# Tuning a minibinder against an ApeI dehydratase-like domain

The starting design is a 72-residue minibinder that lays its first strand alongside a strand of its target, an ApeI dehydratase-like domain-containing protein (possibly just one domain of it). Every structure and binding verdict here comes from prediction, and nothing is measured.

Target: MKKELATEINIIKTETEANIEMTIPSDLFWFQGHFPTQPVLPGVTQLNWVISYAQKLFNSNLSISSIEVVKFQSPILPNDHLKLTLIWDKDTQKLKFTYSFITQYNNNKIASTGKLTLCQ

Starting binder: MKRNIKITIDKEEVRKLKDDLDEPERAYAYFFGPAGTPLFKEGERKELREELKRAYSEQPDSDTVTFRAVLN

Binder Asn4, Lys6 and Thr8 pair through backbone hydrogen bonds with the target strand carrying Ile67, Val70 and Phe72. On the binder's second helix, Tyr30 and Phe31 rest against target Phe72, and the latter also bonds to the backbone of target Gly43 and Val44. Binder Leu17, Asp19 and Ala29 gather around target Phe35, while binder Phe32, Thr37, Leu39 and Phe40 cover target Val44.

Each round mutates the parent sequence, meaning the best design so far, and is judged against it.

## Round 1

Mutating Leu17 to Val and Pro34 to Phe is predicted to leave the complex about as stable as before. Both are loop positions. The smaller Val17 still reaches target Phe35, and residue 34 trades target Trp30 for Gly33, His34 and Phe35. Binder Tyr30 loses target Phe72, however, so gains and losses may cancel. Neither mutation is kept.

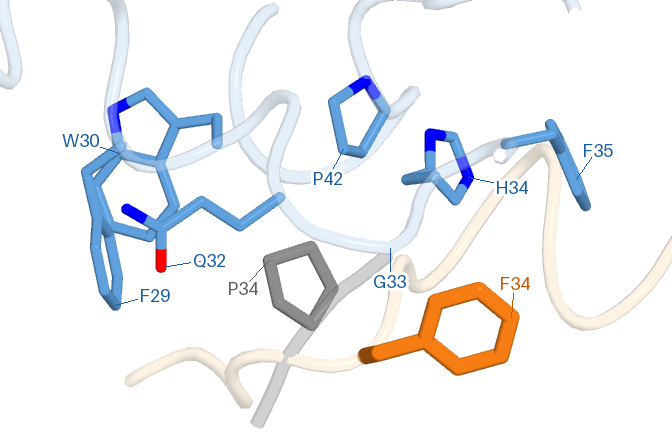
Pro34 to Phe near target Trp30, Gly33, His34 and Phe35, with the old side chain gray, the new one orange and target residues blue. Only one of the repeated predictions is pictured each time, with dashes for its possible hydrogen bonds; some don't hold up in repeat predictions, and the text doesn't count them.

## Round 2

Leu17 to Met, Phe31 to Ser and Leu39 to His are evaluated together, and the predicted effect on binding is strongly unfavorable. The variant cannot be placed reliably. In the parent sequence, Phe31 and Leu39 both cover target Val44 and Leu47, so polar replacements plausibly strip this greasy patch of its partners.

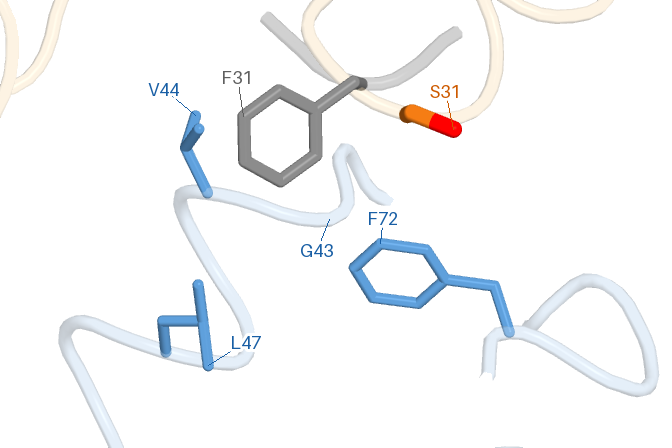
Phe31 to Ser beside target Gly43, Val44, Leu47 and Phe72.

## Round 3

Next to the parent sequence, the variant with Glu13 to Arg, Leu17 to Met and Phe31 to Tyr is predicted to bind worse. Its pose is uncertain. Glu13, in the first helix, originally lies against target Gln73, Ser74 and Pro75. Reversing that charge could hurt, as could adding a hydroxyl to the nonpolar surroundings of binder position 31.

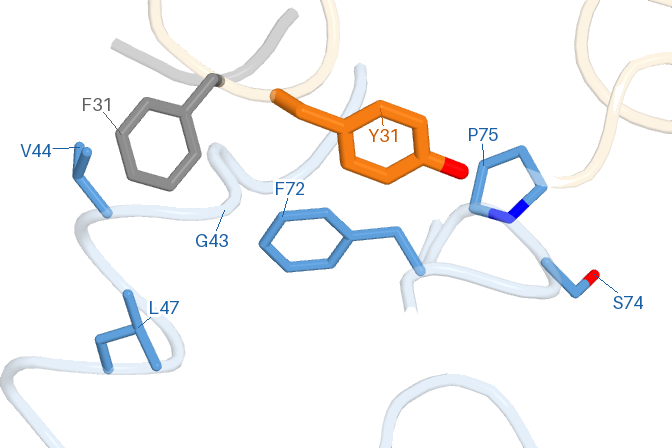
Phe31 to Tyr among target Gly43, Val44, Leu47 and Phe72.

## Round 4

With Ala35 to Glu and Pro38 to Lys, the modelled interaction is essentially unaffected. Binder residue 35 only grazes target Phe29 either way, and Lys38 gives up the proline's contact with target Asn48. These loop positions seem peripheral enough to accept charges. The parent sequence stays.

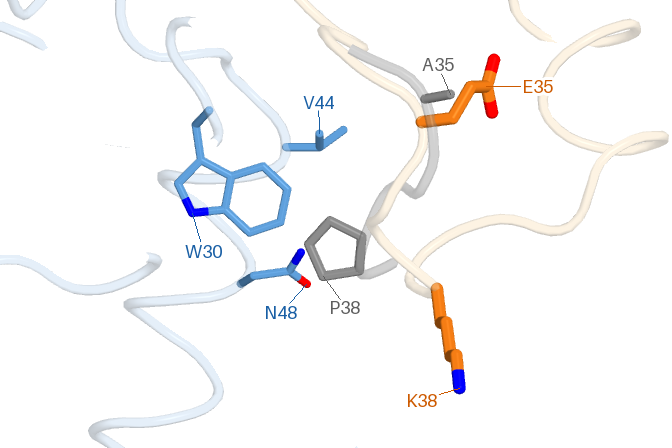
Ala35 to Glu and Pro38 to Lys near target Trp30, Val44 and Asn48.

## Round 5

Due to Arg3 to Asn, Pro38 to His and Leu39 to Tyr, the predicted interaction is undermined. Residue 3 stays at the fringe, and His38 shifts from target Asn48 to Trp30. Tyr39 hydrogen-bonds to target Asn48 but drops the leucine's contact with target Leu47, and binder Lys6 loses its backbone bond to target Ile67. The new loop contacts may not repay those losses.

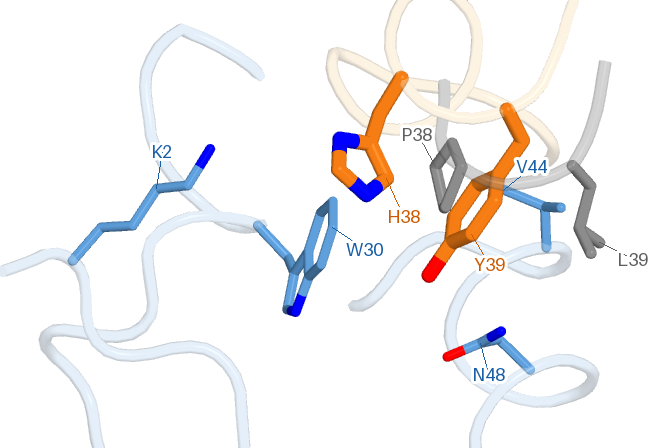
Leu39 to Tyr and Pro38 to His near target Trp30, Val44 and Asn48, with the old binder laid onto the new pose.

## Round 6

Mutating Met1 to Gly leaves the computed stability of the complex about unchanged. The terminal methionine only brushes target Ser63 and Ile64, so there is probably little to lose when glycine lets go. The mutation is not carried forward.

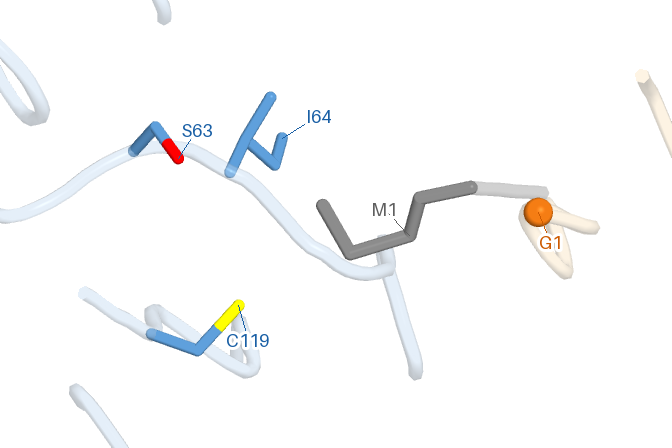
Met1 to Gly near target Ser63, Ile64 and Cys119.

## Round 7

For Ile5 to Arg, Gly33 to Ile and Pro38 to Ala, the computed call on binding is strongly unfavorable. No trustworthy pose emerges. Arginine puts a charge where Ile5 meets target Ile67 in the paired strands, and isoleucine may not suit a loop shaped around glycine. Alanine also replaces a proline that touches target Asn48, so the blame cannot be assigned.

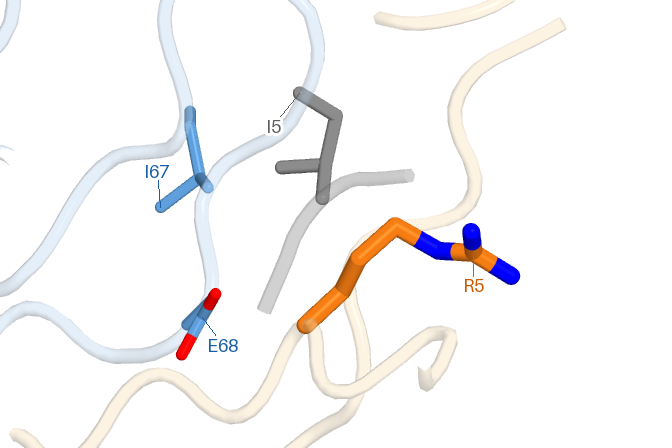
Ile5 to Arg beside target Ile67 and Glu68.

## Round 8

Compared with the parent sequence, the Lys6 to Tyr, Lys18 to Leu and Tyr30 to Phe variant is expected to bind worse. Its placement is too doubtful to read. Lys6 originally lies against target Glu68, so a helpful charge pairing may be gone. The ring facing target Val40 and Phe72 also loses its hydroxyl, and the loop by target Thr37 becomes greasier.

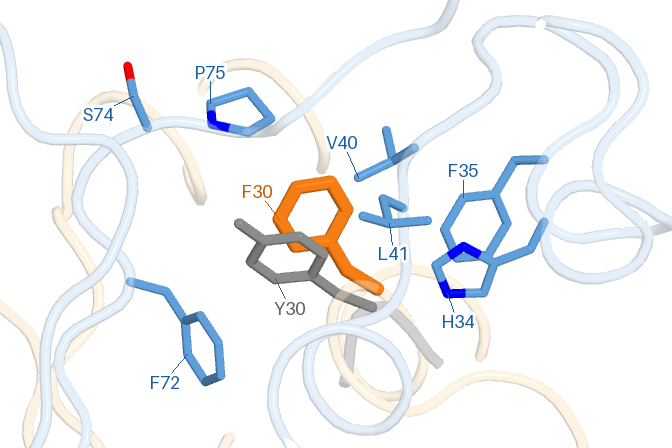
Tyr30 to Phe among target His34, Phe35, Val40 and Phe72.

## Round 9

With Tyr30 to Trp, Phe31 to Leu and Pro34 to Ala, the predicted interaction benefits. The larger indole keeps target Val40 and Phe72 and extends to Ser74 and Pro75, while its backbone gains a bond to target Gly43. Leu31 retains its backbone bonds and target Phe72, but no longer presses on target Gly43, Val44 or Leu47. Ala34 releases target Trp30.

Enlarging one helix residue while shrinking its neighbor may improve the fit. All three mutations enter the parent sequence.

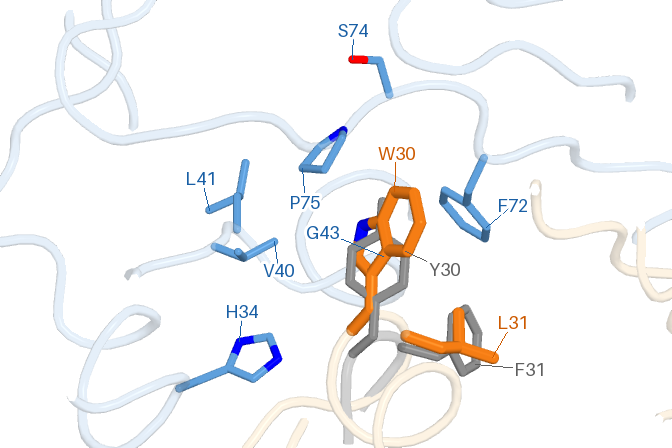
Tyr30 to Trp and Phe31 to Leu among target Val40, Gly43, Phe72, Ser74 and Pro75.

## Round 10

Due to Lys18 to Glu and Ala35 to Asn, the modelled interaction is reinforced. Glu18 loses the lysine's backbone bond to target Thr37, while Asn35 settles against target Phe29, where alanine has no lasting contact. Binder Trp30 trades target Val40 for Phe35, and binder Ala29 now leans on target His34. Either the charge reversal or the new packing could be responsible, and both mutations are kept.

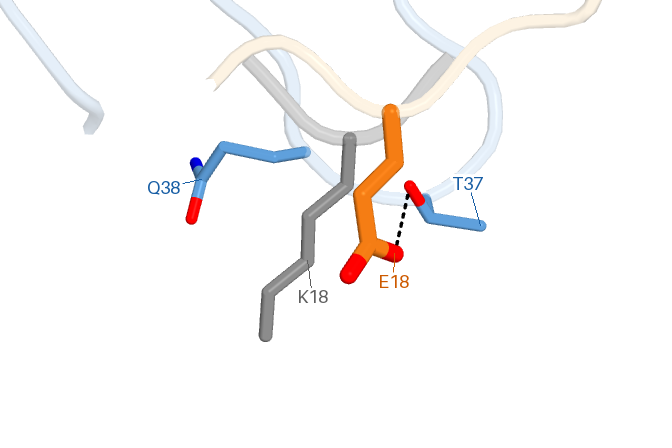
Lys18 to Glu beside target Thr37 and Gln38.

## Round 11

Reverting binder Trp30 to Tyr is predicted to destabilize the complex greatly. Tyrosine still meets target Phe35, Phe72 and Pro75, and even adds target Val40 and a backbone bond to target His34, but it loses target Ser74. The contacts alone hardly explain so large a drop; perhaps the broader indole fills the site more snugly. This single mutation does isolate tryptophan as important, and it stays.

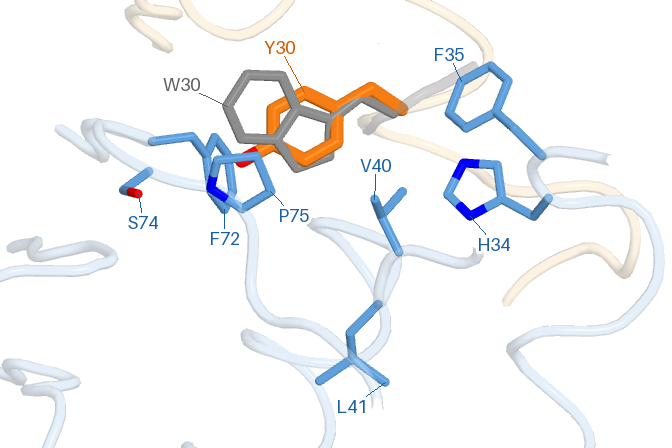
Binder Trp30 to Tyr among target Phe35, Val40, Phe72, Ser74 and Pro75.

## Round 12

Glu18 to Lys, Leu31 to Phe and Thr37 to Ser are assessed together, and the prediction is strongly unfavorable. Lys18 regains its backbone bond to target Thr37 and touches Gln38. Phe31 again covers target Gly43, Val44 and Leu47, and Ser37 keeps target Val44. Despite the added contacts, binder Trp30 slips off target Phe35 and binder Ala29 stops packing against target His34, suggesting a less favorable seating of the helix.

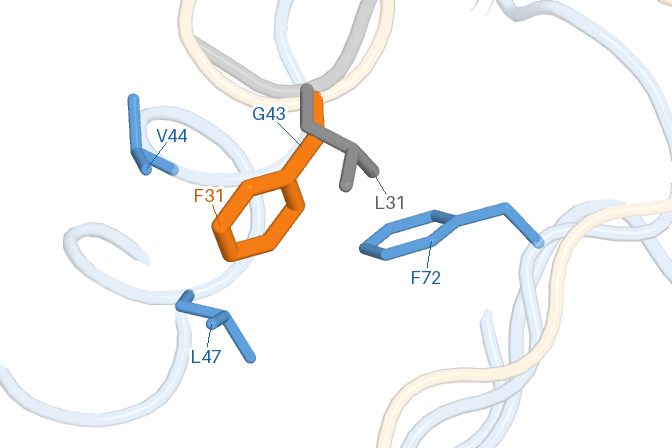
Leu31 to Phe beside target Gly43, Val44, Leu47 and Phe72.

## Round 13

Next to the parent sequence, the Ala29 to Asp and Ser57 to Lys variant is computed to bind worse. Asp29 keeps target Phe35 but loses His34, while position 57, on the third helix, has no regular target partner in either form. The likelier culprit is therefore the aspartate, which puts a carboxylate against an aromatic surface and is a poorer helix former than alanine.

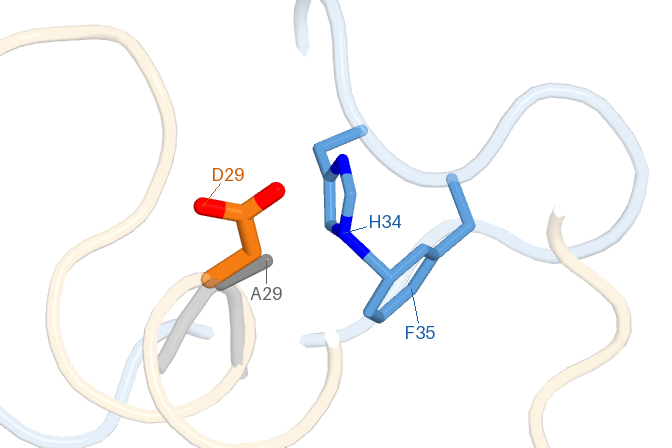
Ala29 to Asp beside target His34 and Phe35.

## Round 14

With Leu17 to Trp, Leu39 to Met and Phe40 to Met, the predicted interaction suffers badly. Trp17 reaches beyond target Phe35 to Val40 and Pro75, but the methionines largely abandon the patch around target Val44. Binder Asn4 and Lys6 also lose their backbone bonds to target Ile67. Extra contact in one loop apparently cannot compensate for loosening both the other loop and the strand.

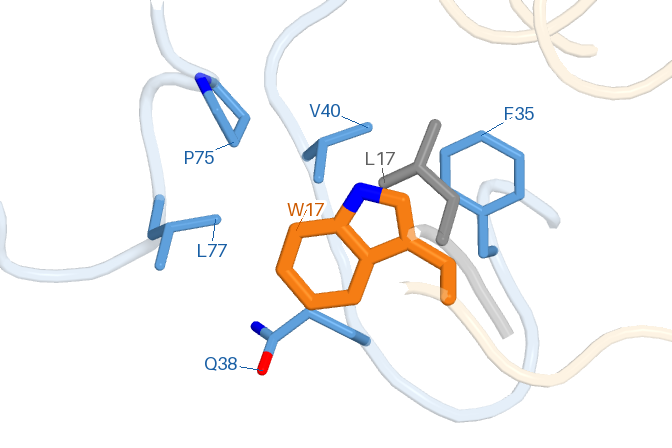
Leu17 to Trp near target Phe35, Val40 and Pro75.

## Round 15

After Thr8 to Asp and Glu18 to His, the modelled interaction is largely undisturbed. Asp8 preserves the backbone bonds to target Val70 and Phe72 and the contact with target Lys71, as fits a position working mainly through its main chain. His18 makes a backbone bond to target Thr37 without evident benefit. Neither is adopted.

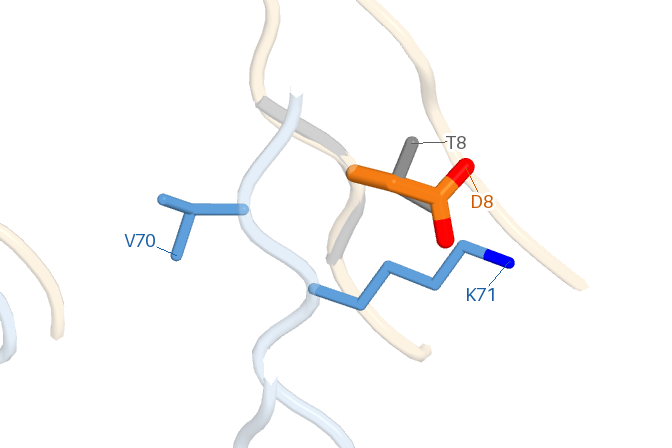
Thr8 to Asp beside target Val70 and Lys71.

## Round 16

Mutating Leu31 to Phe and Thr37 to Ser is predicted to destabilize the complex. As in round 12, Phe31 spreads over target Gly43, Val44 and Leu47 and Ser37 holds target Val44, while binder Ala29 and Trp30 lose their packing against target His34 and Phe35, respectively. Phenylalanine may crowd the neighboring tryptophan, though the serine's share is unknown.

The penalty is milder than in round 12, which differs only by having Lys18. That points to glutamate being preferable to lysine there.

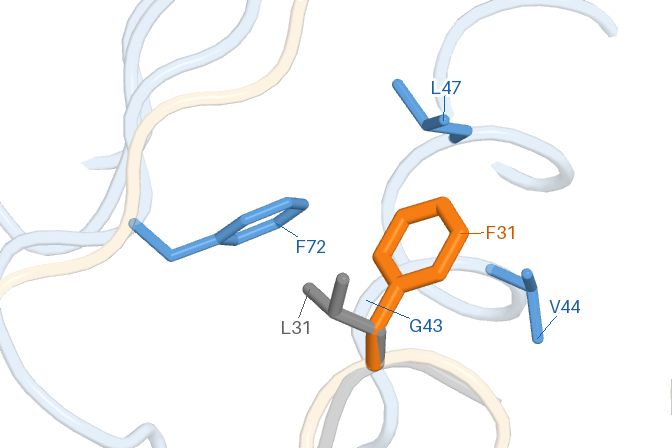
Leu31 to Phe with target Gly43, Val44, Leu47 and Phe72.

## Round 17

Phe32 to Met is evaluated alone, and the predicted effect on binding is favorable. Both side chains reach from the second helix to target Val44, and the only new contact is a backbone bond from binder Glu18 to target Thr37. That bond brings no clear gain in round 15, so the explanation may instead be that flexible methionine fits around the valine better than a rigid ring. Met32 joins the parent sequence.

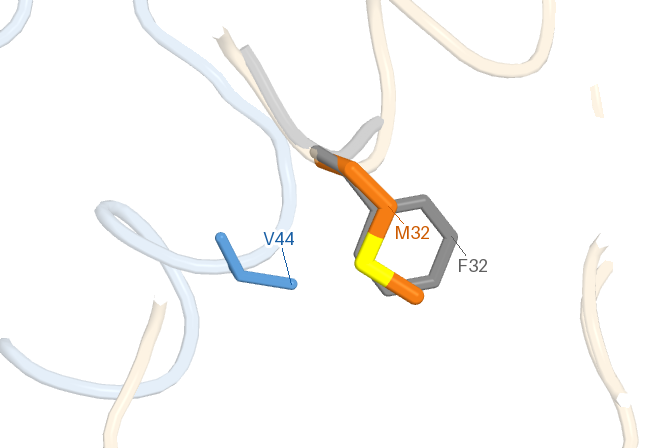
Phe32 to Met beside target Val44.

## Round 18

Relative to the parent sequence, the Asp19 to Ser, Ala29 to Lys and Phe40 to Tyr variant is predicted to bind far worse. There is no dependable pose to inspect. Binder Asp19 and Ala29 both originally touch target Phe35, and a long, charged lysine may fit poorly where a methyl group sits. Tyr40 also brings a hydroxyl to the loop covering target Val44.

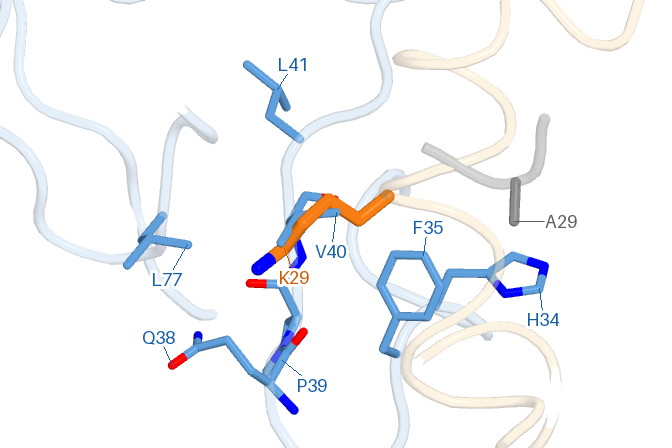
Ala29 to Lys near target His34, Phe35 and Val40, with the variant laid onto the earlier design's pose.

## Round 19

With Leu21 to Pro, the computed interaction suffers. This loop leucine only skims target His34 and Phe35, and proline makes no persistent contact. Yet binder Arg26 and Trp30 both lose target Phe35, and binder Ala29 swaps packing against target His34 for a backbone bond. The effect is probably indirect, with proline's restricted backbone shifting the helix that follows. Leu21 stays.

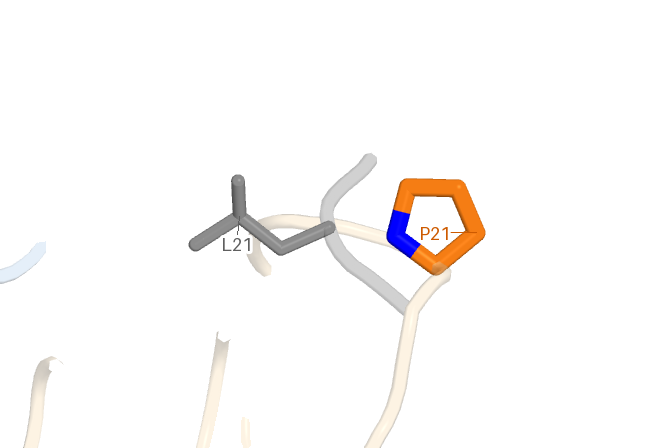
Leu21 to Pro, with the old binder laid onto the new pose and no target residue near enough to draw.

## The resulting design and what the target wants

The best design overall comes from round 17 and is predicted to bind far better than the start, with a confidently modelled interface. It carries Lys18 to Glu, Tyr30 to Trp, Phe31 to Leu, Phe32 to Met, Pro34 to Ala and Ala35 to Asn.

Final binder: MKRNIKITIDKEEVRKLEDDLDEPERAYAWLMGANGTPLFKEGERKELREELKRAYSEQPDSDTVTFRAVLN

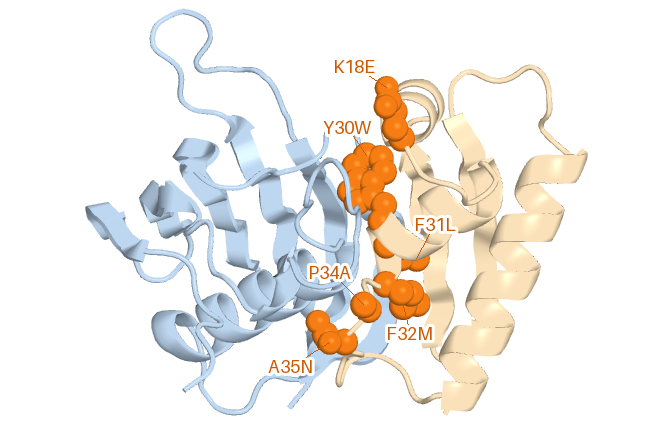
The whole final complex, with the target pale blue, the binder pale orange and side chains that differ from the start as orange spheres.

The predictions favor a binder strand whose backbone, at positions 4, 6, 8 and 10, pairs with target Ile67, Val70 and Phe72, supported by nonpolar binder Ile5 and Ile7. On the second helix, the best-supported choices are tryptophan at 30, spanning target Phe35, Phe72, Ser74 and Pro75, and methionine at 32, against target Val44. Proline at binder position 21 is disfavored on its own, and glutamate is preferred to lysine at 18.

The remaining advice rests on grouped mutations and is less certain. The predictions favor a small alanine at binder position 29, leucine at 31 beside the tryptophan, and hydrophobic Leu39 and Phe40 over target Val44. They argue against charges at binder positions 5 and 29 and polar groups at 31, 39 and 40. Above all, they do not reward extra contacts that come at the expense of the strand pairing or the helix's fit against target His34 and Phe35.